The starting design was an antibody Fv modelled against part of an alcohol dehydrogenase from a Nitrososphaerota archaeon. Nothing was measured at the bench: all structures and effects on binding are predictions.

Target: MERRLRNKIFEGKNCLITGATGGLGKQIAIELAQAGCNLFLTGRDNKKLELLKKELKIKNQEIEIFYKSADLRKNEDVNDLIDMVHKKNSTIDILINCAGNFPVNPLSESRM

Starting Fv, numbered sequentially along each chain: VH: QVQLVQSGAEVKKPGASVKVSCKASGYSFTLYRIHWVRQAPGQRLEWMGWIDVKNNNTKYSQKFQGRVTITRDTSASTAYMELSSLRSEDTAVYYCAGRQPGKNPDKLKIYWGQGTLVTVSS VL: DIQMTQSPSTLSASVGDRVTITCRASQSIQDFLAWYQQKPGKAPKLLIYDASKLYSGVPSRFSGSGSGTEFTLTISSLQPDDFATYYCQQEYTSRTTFGQGTKVEIK

In silico complex, binder last:
Amino acid sequence: MERRLRNKIFEGKNCLITGATGGLGKQIAIELAQAGCNLFLTGRDNKKLELLKKELKIKNQEIEIFYKSADLRKNEDVNDLIDMVHKKNSTIDILINCAGNFPVNPLSESRM
Amino acid sequence: QVQLVQSGAEVKKPGASVKVSCKASGYSFTLYRIHWVRQAPGQRLEWMGWIDVKNNNTKYSQKFQGRVTITRDTSASTAYMELSSLRSEDTAVYYCAGRQPGKNPDKLKIYWGQGTLVTVSS
Amino acid sequence: DIQMTQSPSTLSASVGDRVTITCRASQSIQDFLAWYQQKPGKAPKLLIYDASKLYSGVPSRFSGSGSGTEFTLTISSLQPDDFATYYCQQEYTSRTTFGQGTKVEIK
Repeated sequence: MERRLRNKIFEGKNCLITGATGGLGKQIAIELAQAGCNLFLTGRDNKKLELLKKELKIKNQEIEIFYKSADLRKNEDVNDLIDMVHKKNSTIDILINCAGNFPVNPLSESRM
Repeated sequence: QVQLVQSGAEVKKPGASVKVSCKASGYSFTLYRIHWVRQAPGQRLEWMGWIDVKNNNTKYSQKFQGRVTITRDTSASTAYMELSSLRSEDTAVYYCAGRQPGKNPDKLKIYWGQGTLVTVSS
Repeated sequence: DIQMTQSPSTLSASVGDRVTITCRASQSIQDFLAWYQQKPGKAPKLLIYDASKLYSGVPSRFSGSGSGTEFTLTISSLQPDDFATYYCQQEYTSRTTFGQGTKVEIK
């Protein structure tokens, strides 16, 4: 009951995960995928992000998963990441910042 | 109902500049980005750049970097594209296009202006 | 920038034909691809977004498929209104790019 209720709370939510290919970020991505979250994944290595998407789709085929490599110290890359979310006509319900240097202002301005 | 209405056709000489306007009518202040796209006679659509209406950020195509300037006037609900150092190859129809933000794919709205012919000739 | 290459450049078809147009990206754009229709003297009209999603008001004879680097626009039964030029557009990067176009002509 509690596990099913928690999955229902997350089901259909849109989650942005920074540092998604790191150990903690990947583990959180797996759990949110299994809980039914759609995922927007970022990290520095595009190839690792592509492989992570494939792995997560195996764990849950019902969710949408998008990725974009980004250097979060660069405003242009942060803006491009936010643009990806806009292009999917989506908002971010949950932000998981595993990179530790994600600037929040560009995200809030674009989502708002 | 959003409508993008562009300024009229222009004839320019090489070396001049042109500034095309794109006015959003209706309730359109929330357009995400306004893009400028041109099309020379018989040629492909060619993206020139965009402006983020909210924060005034711009991005330009590498081909037009240094010659194109995109601005906006939020009080007039109008975007502008200025192209400098005109050449005969810049003869084209110039379009503006915008996306109304939505949280649902069924609510996606895409708007195109009617186009503005700019002719560059001696 | 990401290059978008369409094929064919021109095709001749008759009303009722099944028409297939392809678009290839120089690198993966996932499903960030749009298809536009354009008639002479008119602004482009969006048909398909996100590679396979039908835009509001577009007839169901239009469909899109593909992901990554290769994409297809299909018109299941060509109608007189469908003689036009078709463009693909990648929207994955902030510097969006268009294919060169495919002109569909009456045979």

The Fv sat across a target helix and its neighbouring strand. On the helix, heavy-chain Lys59 paired with Glu76, Arg33 with Asp83, Tyr32 touched Asp83 and His86, and Arg99 held Lys87. Light-chain Asp31 and Asp50 formed salt bridges to target Lys88, Phe32 lay against Phe66, Met84, Lys87 and Lys88, and Gln30 and Tyr92 hydrogen-bonded to the strand's backbone. This design was the first reference.

## Heavy-chain Asn104

Once heavy-chain Asn104→Gly was introduced, the predicted interaction weakened sharply. This CDR-H3 asparagine had only grazed target Asn89, and the mutant could not be placed reliably. Glycine may have loosened the loop, but the contacts offered no explanation.

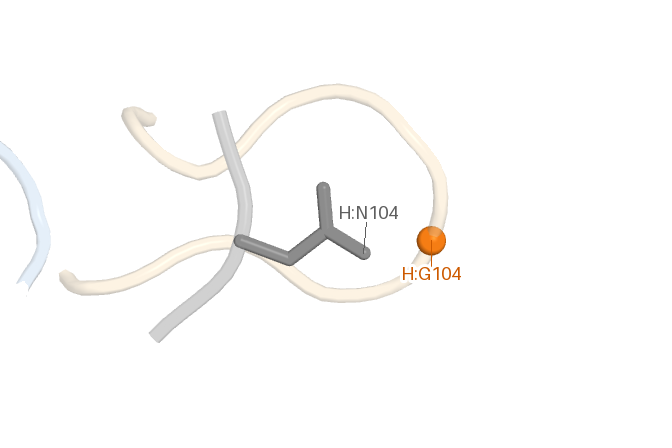
Heavy-chain Asn104→Gly laid onto the reference pose, with the old side chain gray, the new orange, and no target residue (blue in these close-ups) near enough to draw. Each close-up shows one of several predicted models, with close polar atoms joined by dashes; the discussion ignores those that don't recur across predictions.

## Light-chain Thr96

With light-chain Thr96→Tyr, modelled binding became much weaker. The CDR-L3 threonine had made no consistent contact, whereas tyrosine lay against target Lys87 and hydrogen-bonded to it. The added contact did not explain the loss, though a bulky ring may have crowded an already well-surrounded lysine.

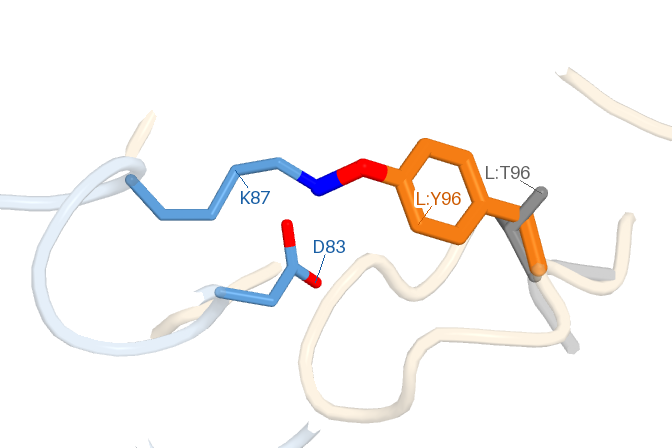
Light-chain Thr96→Tyr with target Asp83 and Lys87.

## Heavy-chain Asn57 and Gly102, light-chain Asp50

My read on heavy-chain Asn57→Thr/Gly102→Leu with light-chain Asp50→His was a large loss in predicted affinity. The heavy-chain positions lost their faint contacts with target Asn79 and Asn89. In CDR-L2, His50 still lay against target Lys88 but traded the salt bridge for a hydrogen bond to the Lys87 backbone. The missing charge was a plausible cost, although the mutations could not be separated.

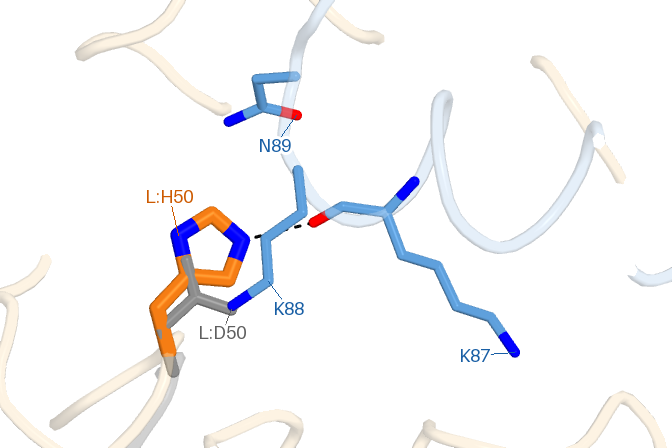
Light-chain Asp50→His with target Lys87, Lys88 and Asn89.

## Heavy-chain Leu108

Heavy-chain Leu108→Asp likely disfavored complex formation, and strongly. The leucine had only brushed target Asn89, and aspartate made no lasting contact. Elsewhere, heavy-chain Tyr32 stopped packing against target His86 and Arg99 released Lys87, suggesting that the leucine helped position the heavy-chain loops.

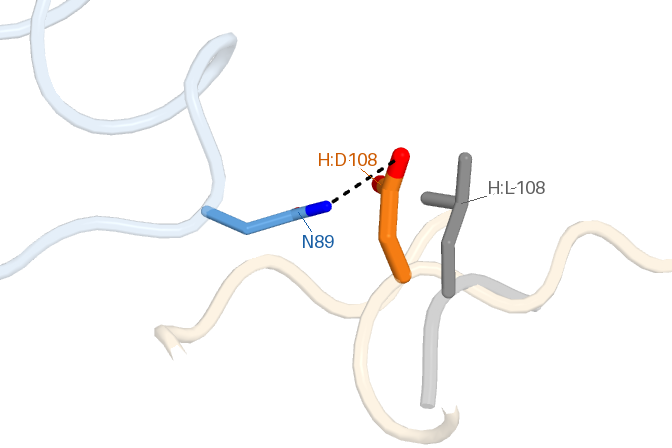
Heavy-chain Leu108→Asp with target Asn89.

## Light-chain Tyr92

Once light-chain Tyr92→His was in place, the computed interaction fell steeply. Histidine kept the main-chain hydrogen bond to target Lys68, but lost tyrosine's packing on that residue and its bond to the Tyr67 backbone. The smaller ring probably could not reach the strand.

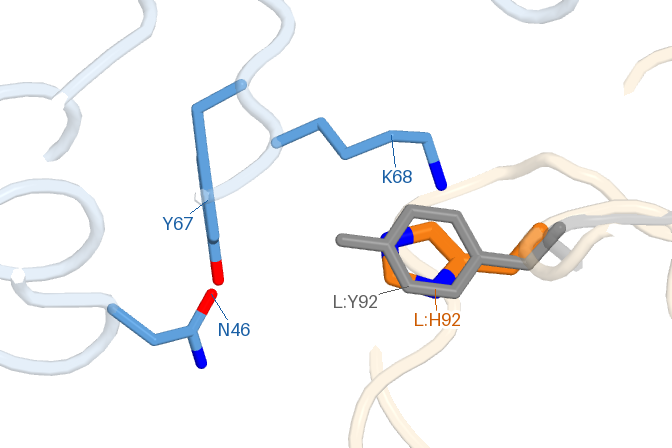
Light-chain Tyr92→His with target Asn46, Tyr67 and Lys68.

## Light-chain Asp50

Light-chain Asp50→Asn was expected to weaken contact with the target. Asparagine stayed against target Lys88, with a hydrogen bond replacing the salt bridge, and light-chain Tyr92 lost its bond to the Tyr67 backbone. Because the side chains are nearly the same shape, this pointed to the charge, which the earlier histidine had also removed.

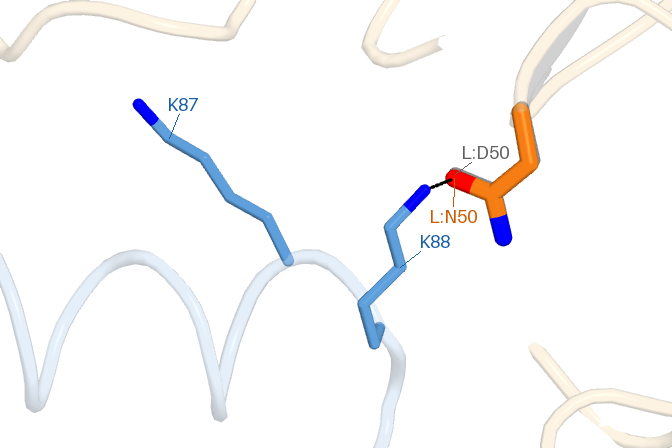
Light-chain Asp50→Asn with target Lys87 and Lys88.

## Heavy-chain Leu108 again

I read heavy-chain Leu108→Thr as a probable loss in affinity, milder than with aspartate. The faint contact with target Asn89 vanished, heavy-chain Tyr32 left Asp83 and His86, and Arg33 no longer packed on Asp83. Both polar replacements had disturbed other residues, consistent with a supporting role for a hydrophobic side chain here.

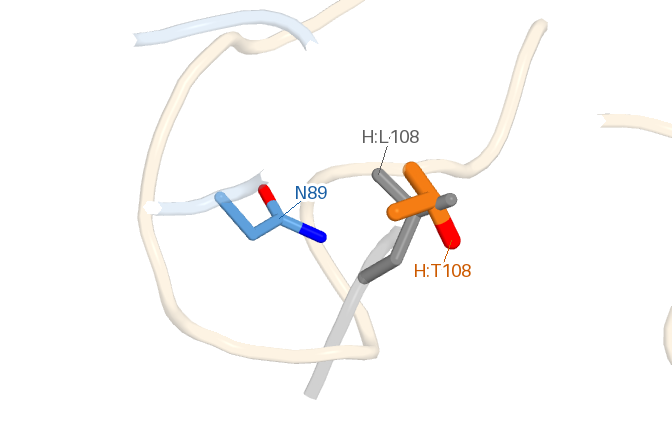
Heavy-chain Leu108→Thr with target Asn89.

## Light-chain Tyr92 again

Light-chain Tyr92→Ser was predicted to disfavor the complex heavily. Like histidine, serine retained only the main-chain bond to target Lys68. A hydroxyl alone apparently could not replace one carried out to the strand on an aromatic ring.

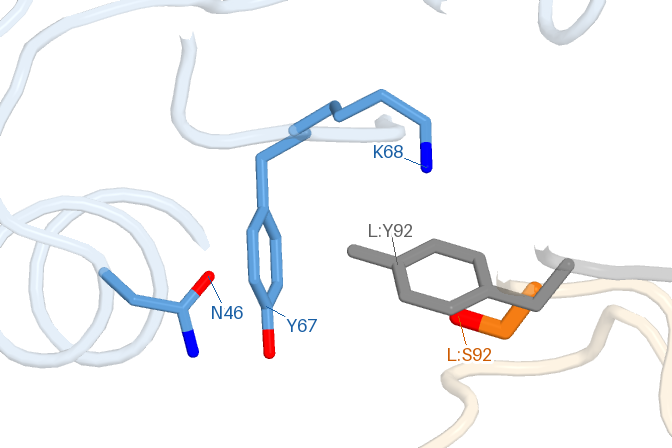
Light-chain Tyr92→Ser with target Asn46, Tyr67 and Lys68.

## Heavy-chain Arg33, Pro101 and Lys103

Once heavy-chain Arg33→Tyr/Pro101→Ile/Lys103→Arg was introduced, the predicted interaction strengthened, and this mutant became the reference. In CDR-H1, position 33 gave up its salt bridge to target Asp83 to pack against and hydrogen-bond with His86. In CDR-H3, two previously disengaged positions found partners: Ile101 met target His86 and Arg103 met Thr91.

Heavy-chain Lys59 also gained a salt bridge to target Asp80, and Asn104 a backbone-to-backbone bond with Asn89, while Tyr32 lost its hold on Asp83 and His86. Enclosing the histidine with aromatic and aliphatic side chains may have helped, but no single mutation could be credited.

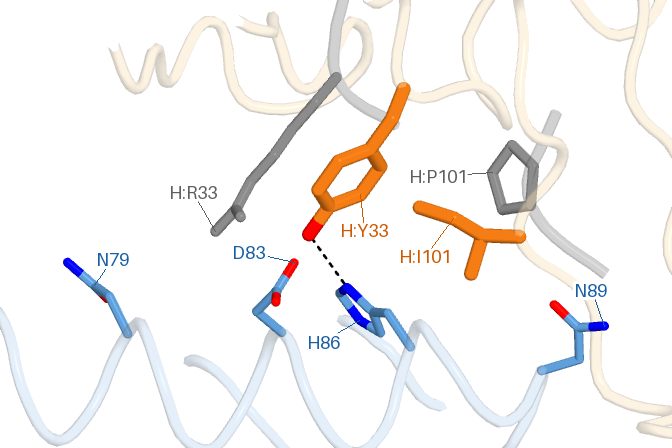
Heavy-chain Arg33→Tyr/Pro101→Ile with target Asn79, Asp83, His86 and Asn89.

## Heavy-chain Gln100 and Lys107, light-chain Tyr92

With heavy-chain Gln100→Tyr/Lys107→Thr and light-chain Tyr92→Trp applied, modelled binding dropped far below the reference. No trustworthy pose emerged. The heavy-chain residues had merely skimmed target Asn89, while Tyr92 had held the strand. Losing that tyrosine was a reasonable suspect, but was not isolated here.

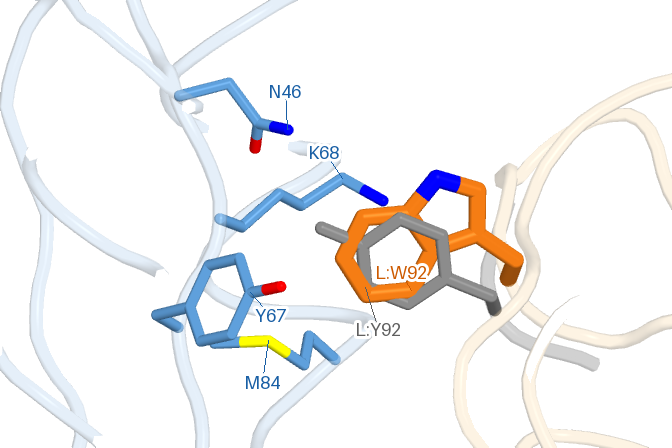
Light-chain Tyr92→Trp with target Asn46, Tyr67, Lys68 and Met84.

## Heavy-chain Tyr33

My read on heavy-chain Tyr33→Phe was a severe loss in predicted affinity. The mutation removed only the hydroxyl that had bonded to target His86, yet the model no longer settled on a reliable pose. That suggested the hydrogen bond mattered and the ring alone was insufficient.

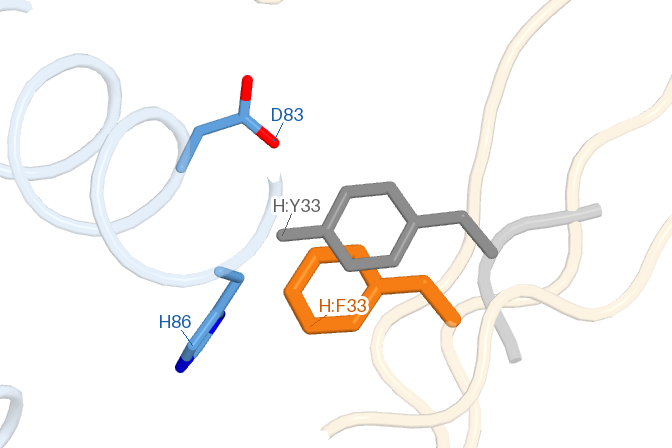
Heavy-chain Tyr33→Phe with target Asp83 and His86.

## Heavy-chain Pro105, light-chain Phe32 and Tyr92

Heavy-chain Pro105→Leu with light-chain Phe32→Trp/Tyr92→Leu likely disfavored complex formation by a wide margin. Where proline had grazed target residues 88–90, Leu105 packed against Asn38, Glu64, Phe66, Lys88 and Ser90. However, Trp32 lost target Phe66, and Leu92 kept only its main-chain bond to Lys68.

Heavy-chain Trp50 and light-chain Ser94 picked up target Asp83, but heavy-chain Asn104 lost its bond to Asn89, light-chain Asp31 its salt bridge to Lys88, and Glu91 its packing on Lys87. The new contacts apparently did not repay those displaced.

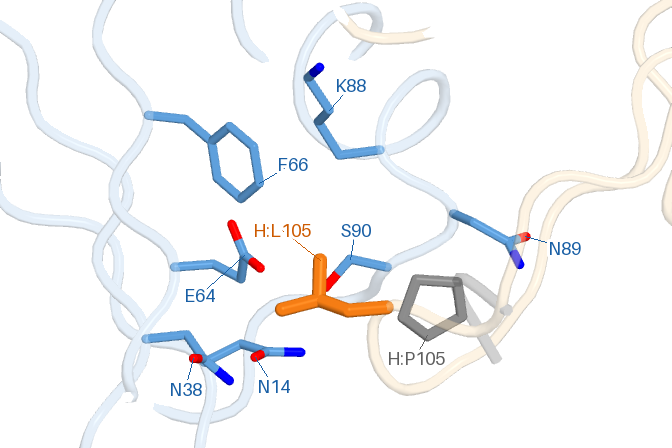
Heavy-chain Pro105→Leu with target Asn14, Asn38, Glu64, Phe66, Lys88, Asn89 and Ser90.

## Heavy-chain Ile101 and Gly102, light-chain Phe32

Once heavy-chain Ile101→His/Gly102→Ser and light-chain Phe32→Thr were introduced, the computed interaction weakened drastically. The mutant had no dependable pose. Ile101 had rested on target His86, Gly102 had skimmed Asn89 and Ser90, and Phe32 had bridged helix and strand. Removing nonpolar packing from both chains may have been responsible, with each mutation's share unknown.

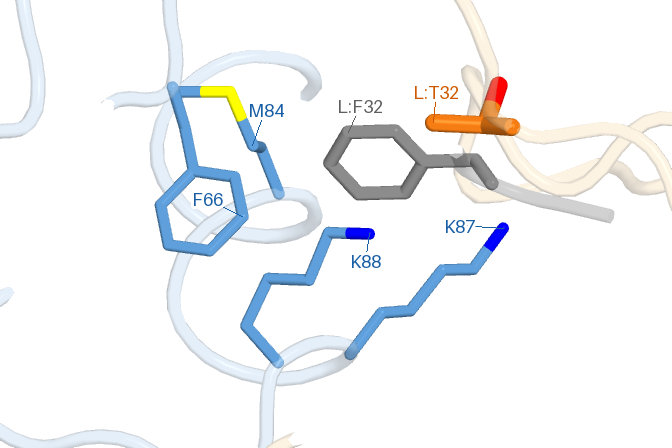
Light-chain Phe32→Thr with target Phe66, Met84, Lys87 and Lys88.

## Light-chain Thr93

Light-chain Thr93→Ser was expected to strengthen contact with the target, and it was carried forward. Both residues only brushed target Lys68, Asp83 and Lys87, so their contacts did not explain the gain. Dropping the methyl group may have let CDR-L3 settle more comfortably.

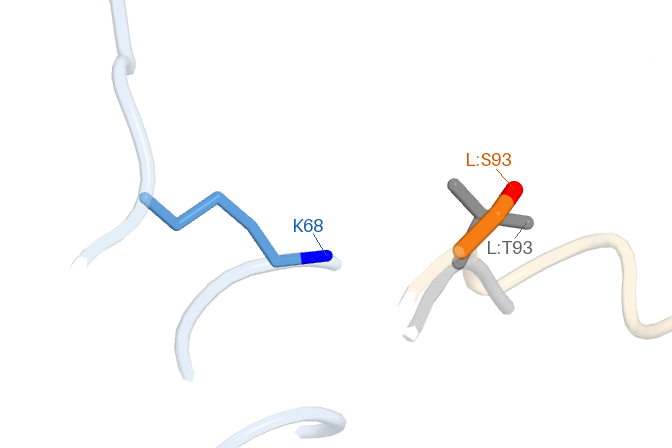
Light-chain Thr93→Ser with target Lys68.

## What the target wants

The best design combined heavy-chain Arg33→Tyr/Pro101→Ile/Lys103→Arg with light-chain Thr93→Ser, and was predicted to bind better than the start.

Final Fv: VH: QVQLVQSGAEVKKPGASVKVSCKASGYSFTLYYIHWVRQAPGQRLEWMGWIDVKNNNTKYSQKFQGRVTITRDTSASTAYMELSSLRSEDTAVYYCAGRQIGRNPDKLKIYWGQGTLVTVSS VL: DIQMTQSPSTLSASVGDRVTITCRASQSIQDFLAWYQQKPGKAPKLLIYDASKLYSGVPSRFSGSGSGTEFTLTISSLQPDDFATYYCQQEYSSRTTFGQGTKVEIK

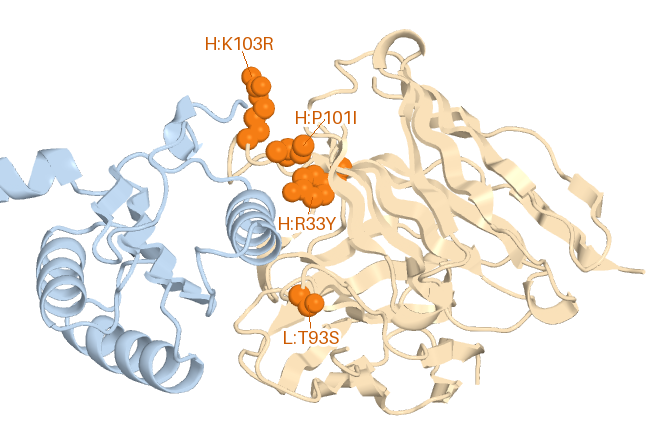
The final complex, with the target pale blue, the binder pale orange and side chains differing from the start as orange spheres.

In this confidently modelled interface, heavy-chain Arg103 lay against target Met112, Arg99 and Leu108 engaged Asn89, and light-chain Ser94 hydrogen-bonded to Asp80.

The predictions favored hydroxyl-bearing aromatics at two sites: heavy-chain Tyr33 on target His86, with Ile101 alongside, and light-chain Tyr92 on the Tyr67–Lys68 strand. They also favored an acid at light-chain 50 facing target Lys88, and serine over threonine at light-chain 93. Light-chain Asp31 on Lys88, Phe32 between helix and strand, and heavy-chain Lys59 on Glu76 and Asp80 and Arg99 on Lys87 completed the core, though none was mutated alone.

The models argued against stripping the Tyr33 hydroxyl, shortening Tyr92, neutralizing Asp50, or placing a bulky ring at light-chain 96. They also favored leaving heavy-chain Asn104 and Leu108 intact, since even residues that scarcely touched the target at the start were costly to replace.